Student: The target is a flagellar protein from Borreliaceae, or possibly one domain of it, and the starting design is a 64-residue minibinder.

Target sequence: MSDNTNVILKKYLQDLILELKKLKAILEFENTKITQGIIDILETTNPKKDLIVNSINNYYTTINSWLKTQEQIQEEINKLIKDTLSLKEMIYTQYKNTYKMLKKIFAQKKAIPKIQFFKSSFNHKEPILLDVII

Starting design: MSLKELKKLSADDLFDYFFEEVEKSPKFPIGYVQSAMNMYVAWKTGDMEEAFKKLLIKYIKKLQ

The predicted pose of the binder on its target:
């Protein structure tokens, strides 16, 4: 019973790690373009990020629900949790780096291209702030 | 920082403060950071400064 639960939890954590890596890769790609002054790349990357961020939020909700039912957390599961935390920190660093570069570009007071957003870019569901393990 | 103090900050200073608070709270949802970035860009490329500040204040209060 706990072995079957650990197999499912392991798969969910592995899938979350893949989604976090996809987000990190998109953030690195867009940061490279923004560093070159190509800020309208966000019209391409924002829809992709929206889908991935929603998937990540669903994984976090599901995984936290499962972890709350565990009396003991297997060592392999703890390693995967640590990997998700490391990826999340890298993702926040990338967001901060992108912000710093955009701030520099906007401060130059040159003609700034108008960036078009899909309606979904402002329609992110607010994630529930839970008593979270990860 | 109190709500009154946050309302006095410029949008740029408020966003700097937001990132400092996110660094202290590694469990903060990624979706909120993405939404804040979208609104920041919308402010800088349009006329949405007050909407951006309202969003940041909401998120900062959730972090505290």

How does the binder sit?

Tutor: Every structure and outcome here is computed by prediction, with nothing measured in an experiment. The binder's second helix sets Phe15 and Phe19 against target Tyr99, while its Asp16 and Glu23 form salt bridges with target Lys103 and Lys96, respectively. A loop passes target Lys88, and the third helix runs along the target's Tyr92, Tyr95, Tyr99 and Phe106, also reaching Phe117 and Phe122. This design is the current lead until something surpasses it.

Student: What happens with glutamate in place of Phe19 and tryptophan in place of Tyr40?

Tutor: Predicted binding is far weaker. Binder Phe19 lies against target Tyr95, Lys96 and Tyr99, whereas glutamate keeps only Tyr99. Tryptophan retains the tyrosine's contacts with target Tyr99, Leu102 and Phe106 and adds Lys103. Putting a charge among aromatic rings may be costly, but the two replacements cannot be judged separately.

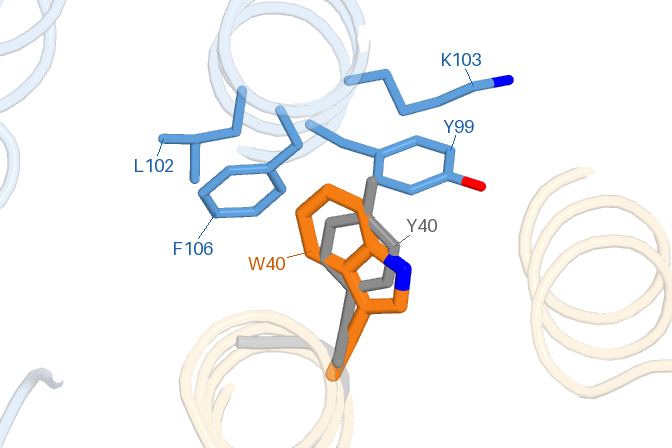
Tryptophan in place of Tyr40, with the old side chain gray, the new one orange, and target Tyr99, Leu102, Lys103 and Phe106 blue. Here and below, any dashes link polar atoms that lie close in one sampled model; the text follows the consensus of the predictions, so the two can differ.

Student: And arginine in place of Gln34, with leucine in place of Ala42?

Tutor: This step is predicted to weaken binding. Arginine forms a salt bridge with target Asp50 but gives up the glutamine's hydrogen bonds to Lys49 and Tyr95. Further along the third helix, alanine fits against target Phe117 and Phe122, while leucine finds no stable contact, perhaps for lack of room.

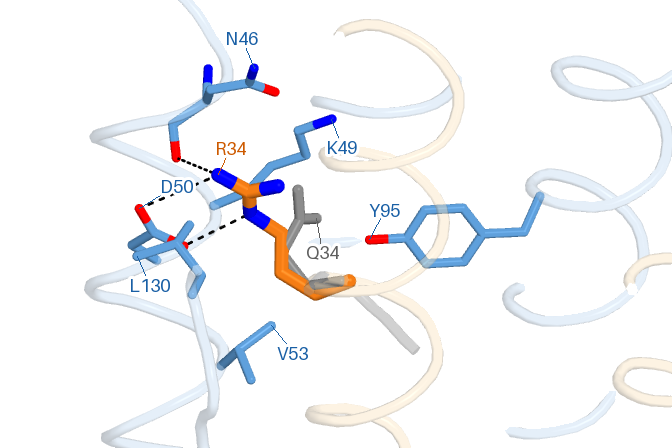
Arginine in place of Gln34 near target Lys49, Asp50 and Tyr95, with the old binder overlaid on the new pose.

Student: What about arginine in place of Lys44?

Tutor: It is predicted to be neutral, so the lysine stays. Both rest against target Phe106, which suggests that either long, positive side chain serves at this end of the third helix.

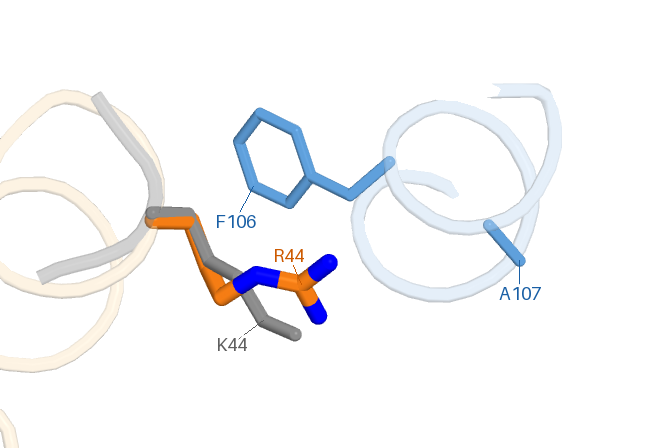
Arginine in place of Lys44, beside target Phe106 and Ala107.

Student: How does glutamate in place of Asp12 fare?

Tutor: It is predicted to strengthen binding, and this design becomes the current lead. Either residue, in the second helix, only grazes target Tyr99. Elsewhere, binder Phe28 gains packing against target Tyr92, while binder Lys27 loses hydrogen bonds. These contacts do not clearly explain the gain.

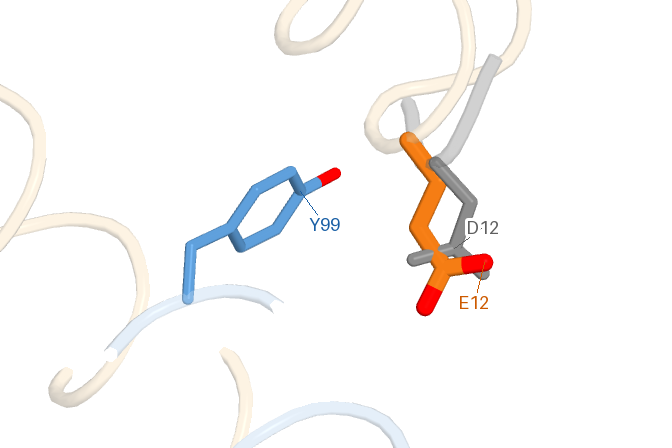
Glutamate in place of Asp12, near target Tyr99.

Student: With Glu12 carried forward, what of arginine in place of Phe28 and asparagine in place of Gln34?

Tutor: The pair is expected to hurt. In the current lead, the loop's Phe28 nestles among target Leu20, Tyr60, Lys88 and Tyr92, and arginine keeps only Lys88. Binder Gln34, now hydrogen-bonded to target Asn46 and Tyr95, gives way to an asparagine bonded to Asp50 and Tyr95. Lost aromatic packing is a plausible cause, though it is not isolated.

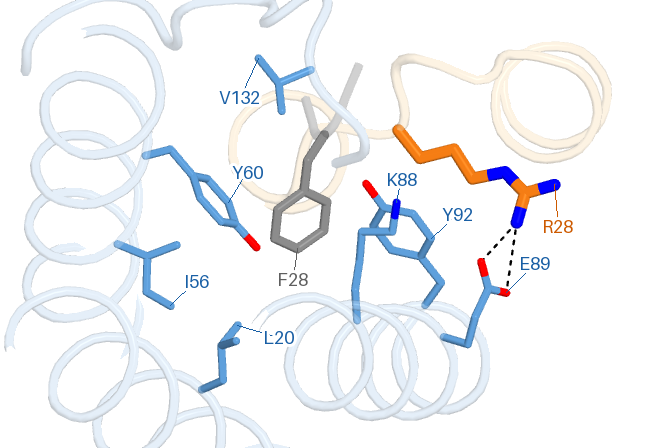
Arginine in place of Phe28, with target Leu20, Tyr60, Lys88 and Tyr92.

Student: Suppose the binder has lysine in place of Glu23 and glycine in place of Gln34?

Tutor: That is expected to be a weaker binder. Reversing the charge removes the salt bridge to target Lys96, and the new lysine lies against Tyr92 instead. Glycine loses the glutamine's hydrogen bonds and packing, and may also loosen the helix.

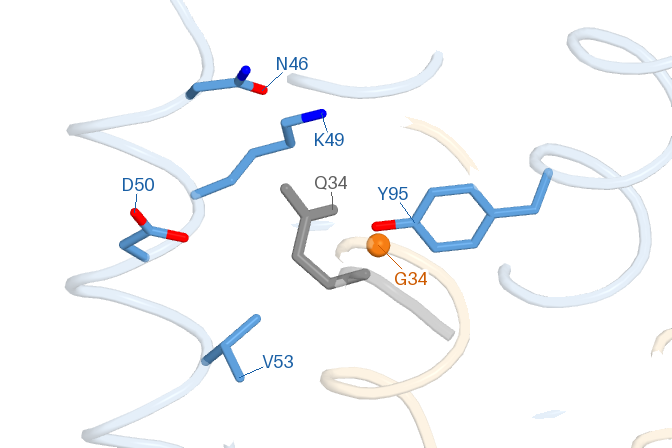
Glycine in place of Gln34, near target Asn46, Lys49, Val53 and Tyr95.

Student: What does glutamate in place of Lys62 do?

Tutor: Predicted binding is about the same, and the replacement is not kept. The fourth helix loses its salt bridge to target Glu126, and the glutamate merely brushes target Leu129. That bridge appears dispensable.

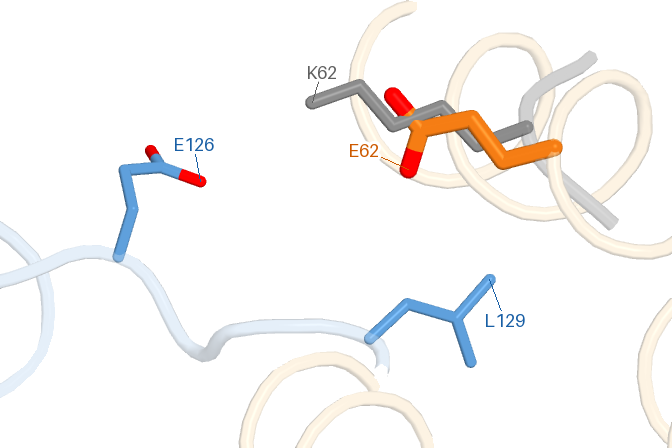
Glutamate in place of Lys62, with target Glu126 and Leu129.

Student: And arginine in place of Lys44 together with leucine in place of Met48?

Tutor: This step is predicted to be neutral, leaving the current lead as it is. Arginine again preserves the contact with target Phe106. The loop methionine hardly reaches target Phe122, so little seems lost when leucine makes no lasting contact.

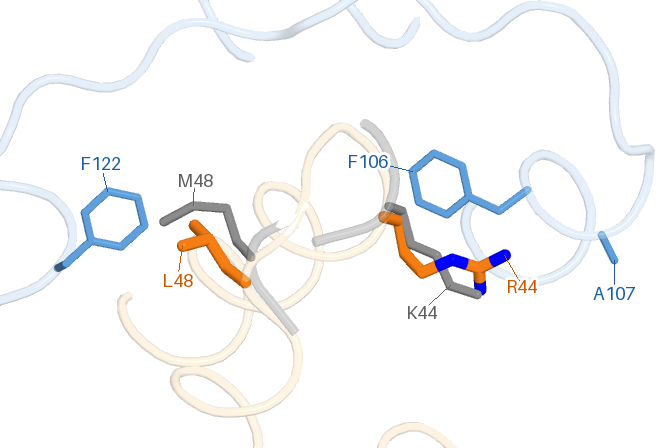
Arginine in place of Lys44 and leucine in place of Met48, with target Phe106, Ala107 and Phe122.

Student: How about methionine in place of Phe15?

Tutor: Predicted binding is essentially unchanged, so phenylalanine stays. Methionine also leans on target Tyr99, and its flexible, nonpolar chain may stand in for the ring. Binder Tyr40 loses touch with target Leu102 at no evident cost.

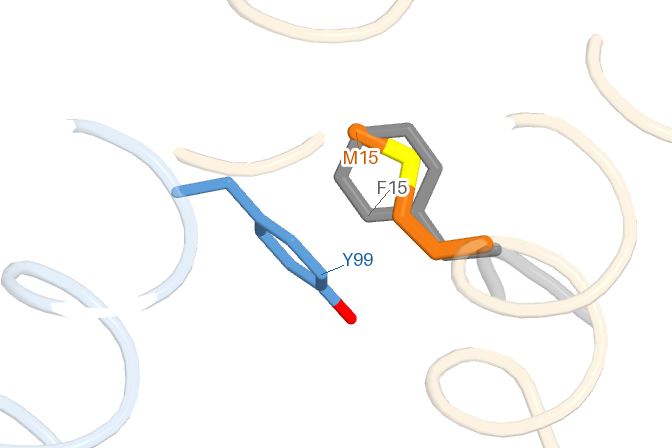
Methionine in place of Phe15, beside target Tyr99.

Student: What follows from arginine in place of Pro29 and arginine in place of Gln34?

Tutor: Together they are predicted to be deleterious. Binder Arg29 gains a salt bridge with target Asp131 and a backbone hydrogen bond to Tyr92. Binder Arg34 pairs with target Asp50 but loses the hydrogen bonds to Asn46 and Tyr95. The new charge pairs may not repay the loss of proline's rigidity or glutamine's fit.

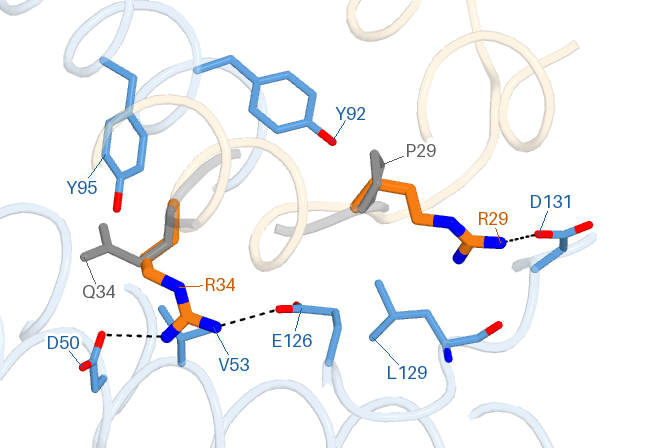
Arginine in place of both Pro29 and Gln34, with target Asp50, Tyr92, Tyr95 and Asp131.

Student: And tryptophan in place of Phe15, with histidine in place of Phe19?

Tutor: Predicted binding is weaker. Tryptophan stays against target Tyr99 and adds a hydrogen bond to it. Histidine makes a backbone hydrogen bond to target Tyr92 but loses the packing against Tyr95, Lys96 and Tyr99. Position 19 may prefer a nonpolar side chain, although the tryptophan could contribute too.

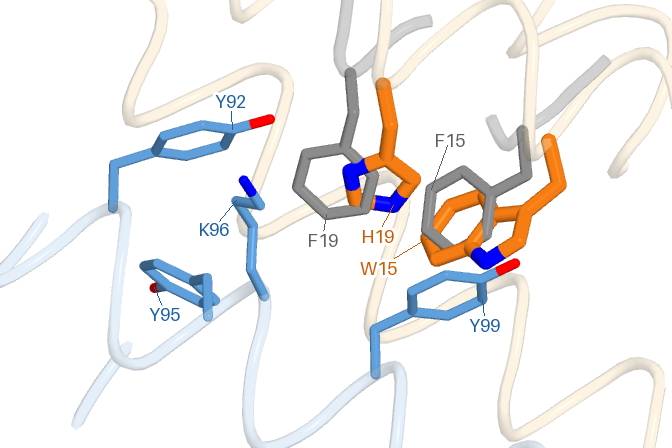
Tryptophan in place of Phe15 and histidine in place of Phe19, with target Tyr92, Tyr95, Lys96 and Tyr99.

Student: What about arginine in place of Tyr40?

Tutor: It is predicted to weaken binding. Arginine still meets target Tyr99 and Phe106 but no longer Leu102. Since that contact also disappears harmlessly with binder Met15, the likelier cause is trading an aromatic ring for a charge in this largely hydrophobic patch.

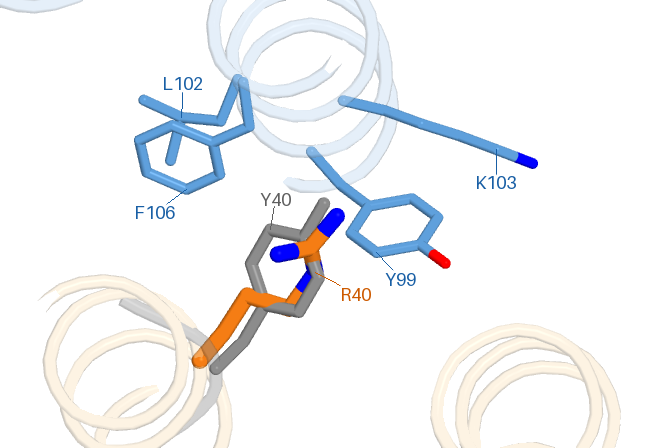
Arginine in place of Tyr40, with target Tyr99, Leu102, Lys103 and Phe106.

Student: How does phenylalanine in place of Gln34 compare?

Tutor: It is predicted to be neutral and is not adopted. The ring forfeits the glutamine's hydrogen bonds but spreads across target Asn46, Lys49, Asp50, Val53, Ser121 and His124. Broader packing may offset the missing polar contacts.

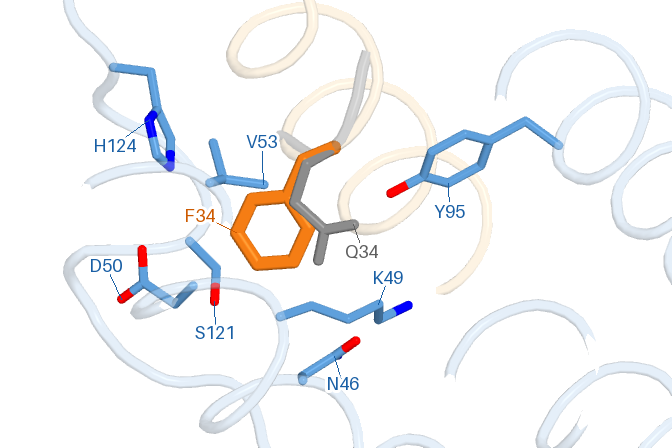
Phenylalanine in place of Gln34, among target Asn46, Lys49, Asp50, Val53, Ser121 and His124.

Student: What if the binder has leucine in place of Phe28 and lysine in place of Tyr40?

Tutor: It is expected to be a far weaker binder. Leucine keeps target Tyr60 and Lys88 and gains a backbone hydrogen bond with Leu130, but loses Leu20 and Tyr92. Lysine holds only target Tyr99, leaving Leu102 and Phe106. Removing both rings probably thins the packing at separate sites, though each one's share is unknown.

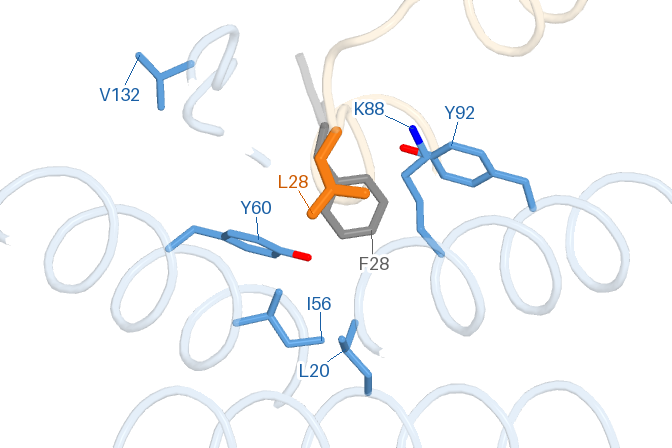
Leucine in place of Phe28, with target Leu20, Tyr60, Lys88 and Tyr92.

Student: And tryptophan in place of Glu23, with leucine in place of Tyr32?

Tutor: This step is expected to hurt. Tryptophan touches target Thr93 and cannot make the salt bridge to Lys96. Leucine meets target Glu126, where tyrosine lay against Pro127. The result fits a preference for an acid at position 23 without proving it.

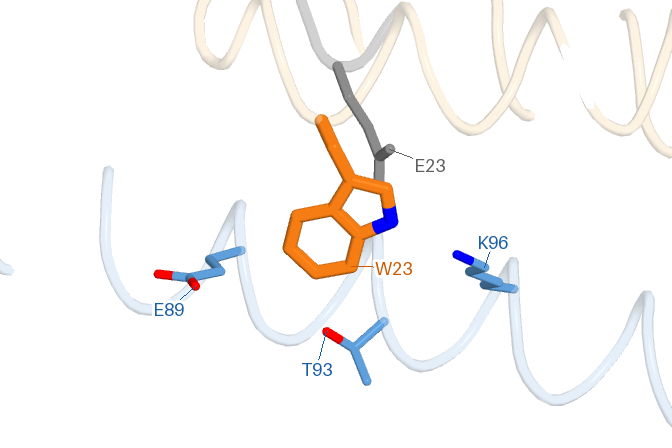
Tryptophan in place of Glu23, near target Glu89, Thr93 and Lys96.

Student: What of leucine in place of Phe19 and phenylalanine in place of Tyr32?

Tutor: Predicted binding is about level, so neither is kept. Phenylalanine retains target Pro127 and adds Leu129. Leucine contacts only target Tyr99, just as glutamate does at position 19, hinting that nonpolar character matters more there than reach. The accompanying replacements differ, so that comparison is tentative.

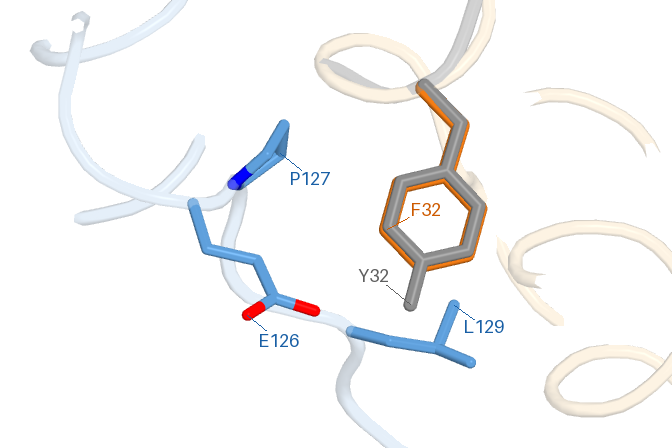
Phenylalanine in place of Tyr32, with target Glu126, Pro127 and Leu129.

Student: What happens with aspartate in place of Glu23 and asparagine in place of Gln34?

Tutor: The pair is predicted to be beneficial, and both join Glu12 in the current lead. Aspartate keeps the salt bridge to target Lys96 and adds packing and a hydrogen bond with Tyr92, which binder Phe19 now also engages. Asparagine hydrogen-bonds to target Asp50 and Tyr95 and lies against Val53 and Tyr95. The shorter side chains may let the helices settle closer. Yet asparagine makes those same contacts in the unfavorable step with binder Arg28, so neither replacement earns the credit alone.

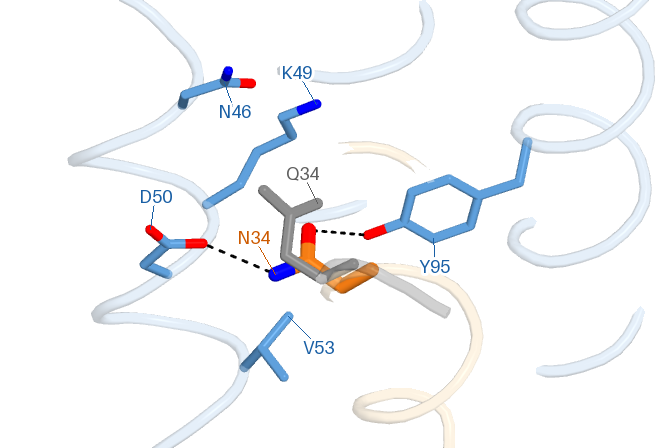
Asparagine in place of Gln34, with target Asn46, Asp50, Val53 and Tyr95.

Student: From there, how does leucine in place of Phe15 fare?

Tutor: It is predicted to weaken binding. Leucine still touches target Tyr99, but binder Phe19 loses its contacts with target Tyr92, and binder Asp23 loses its hydrogen bond to that residue. Since methionine is tolerated in the earlier lead, leucine's branched shape may be shifting the second helix.

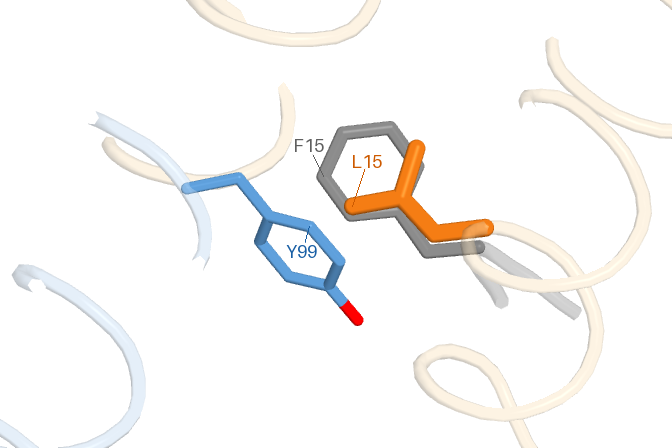
Leucine in place of Phe15, beside target Tyr99.

Student: Which design comes out best overall?

Tutor: The one with glutamate in place of Asp12, aspartate in place of Glu23 and asparagine in place of Gln34. Its predicted binding is far stronger than the starting design's, and its interface is modelled with confidence.

Final design: MSLKELKKLSAEDLFDYFFEEVDKSPKFPIGYVNSAMNMYVAWKTGDMEEAFKKLLIKYIKKLQ

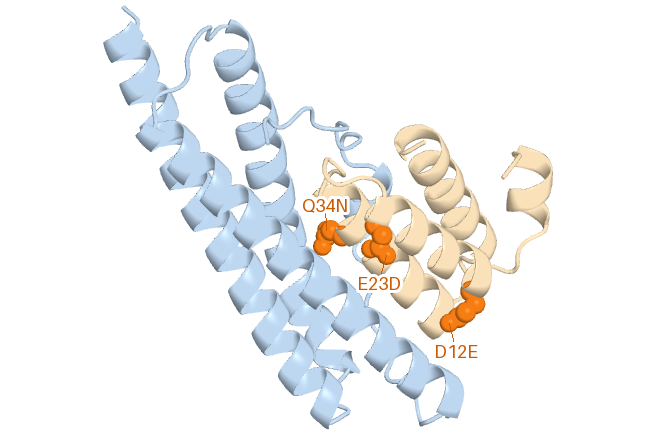
The whole final complex, with the target pale blue, the binder pale orange and the side chains that differ from the start as orange spheres.

Student: So what does this target want from a binder?

Tutor: The predictions favor nonpolar packing along the target's Tyr92, Tyr95, Tyr99 and Phe106. On the binder, that means phenylalanine or methionine at 15, phenylalanine or perhaps leucine at 19, phenylalanine at 28 and tyrosine at 40. The evidence for 19 and 28 comes only from paired replacements. Binder Val33 and Met37 also line this surface, though neither is varied.

Around that core, the predictions favor an acid at binder position 23 facing target Lys96, best as aspartate combined with Asn34, which reaches target Asp50 and Tyr95. Glutamate is favored at binder position 12 for unclear reasons, while 44, 48 and 62 tolerate the replacements tried.

They argue against leucine at 15 and positive charge at 40. With less certainty, they also disfavor polar residues at 19, losing the acid at 23 or the ring at 28, and arginine or glycine at 34. A new salt bridge is no guarantee of stronger predicted binding when it displaces existing packing and hydrogen bonds.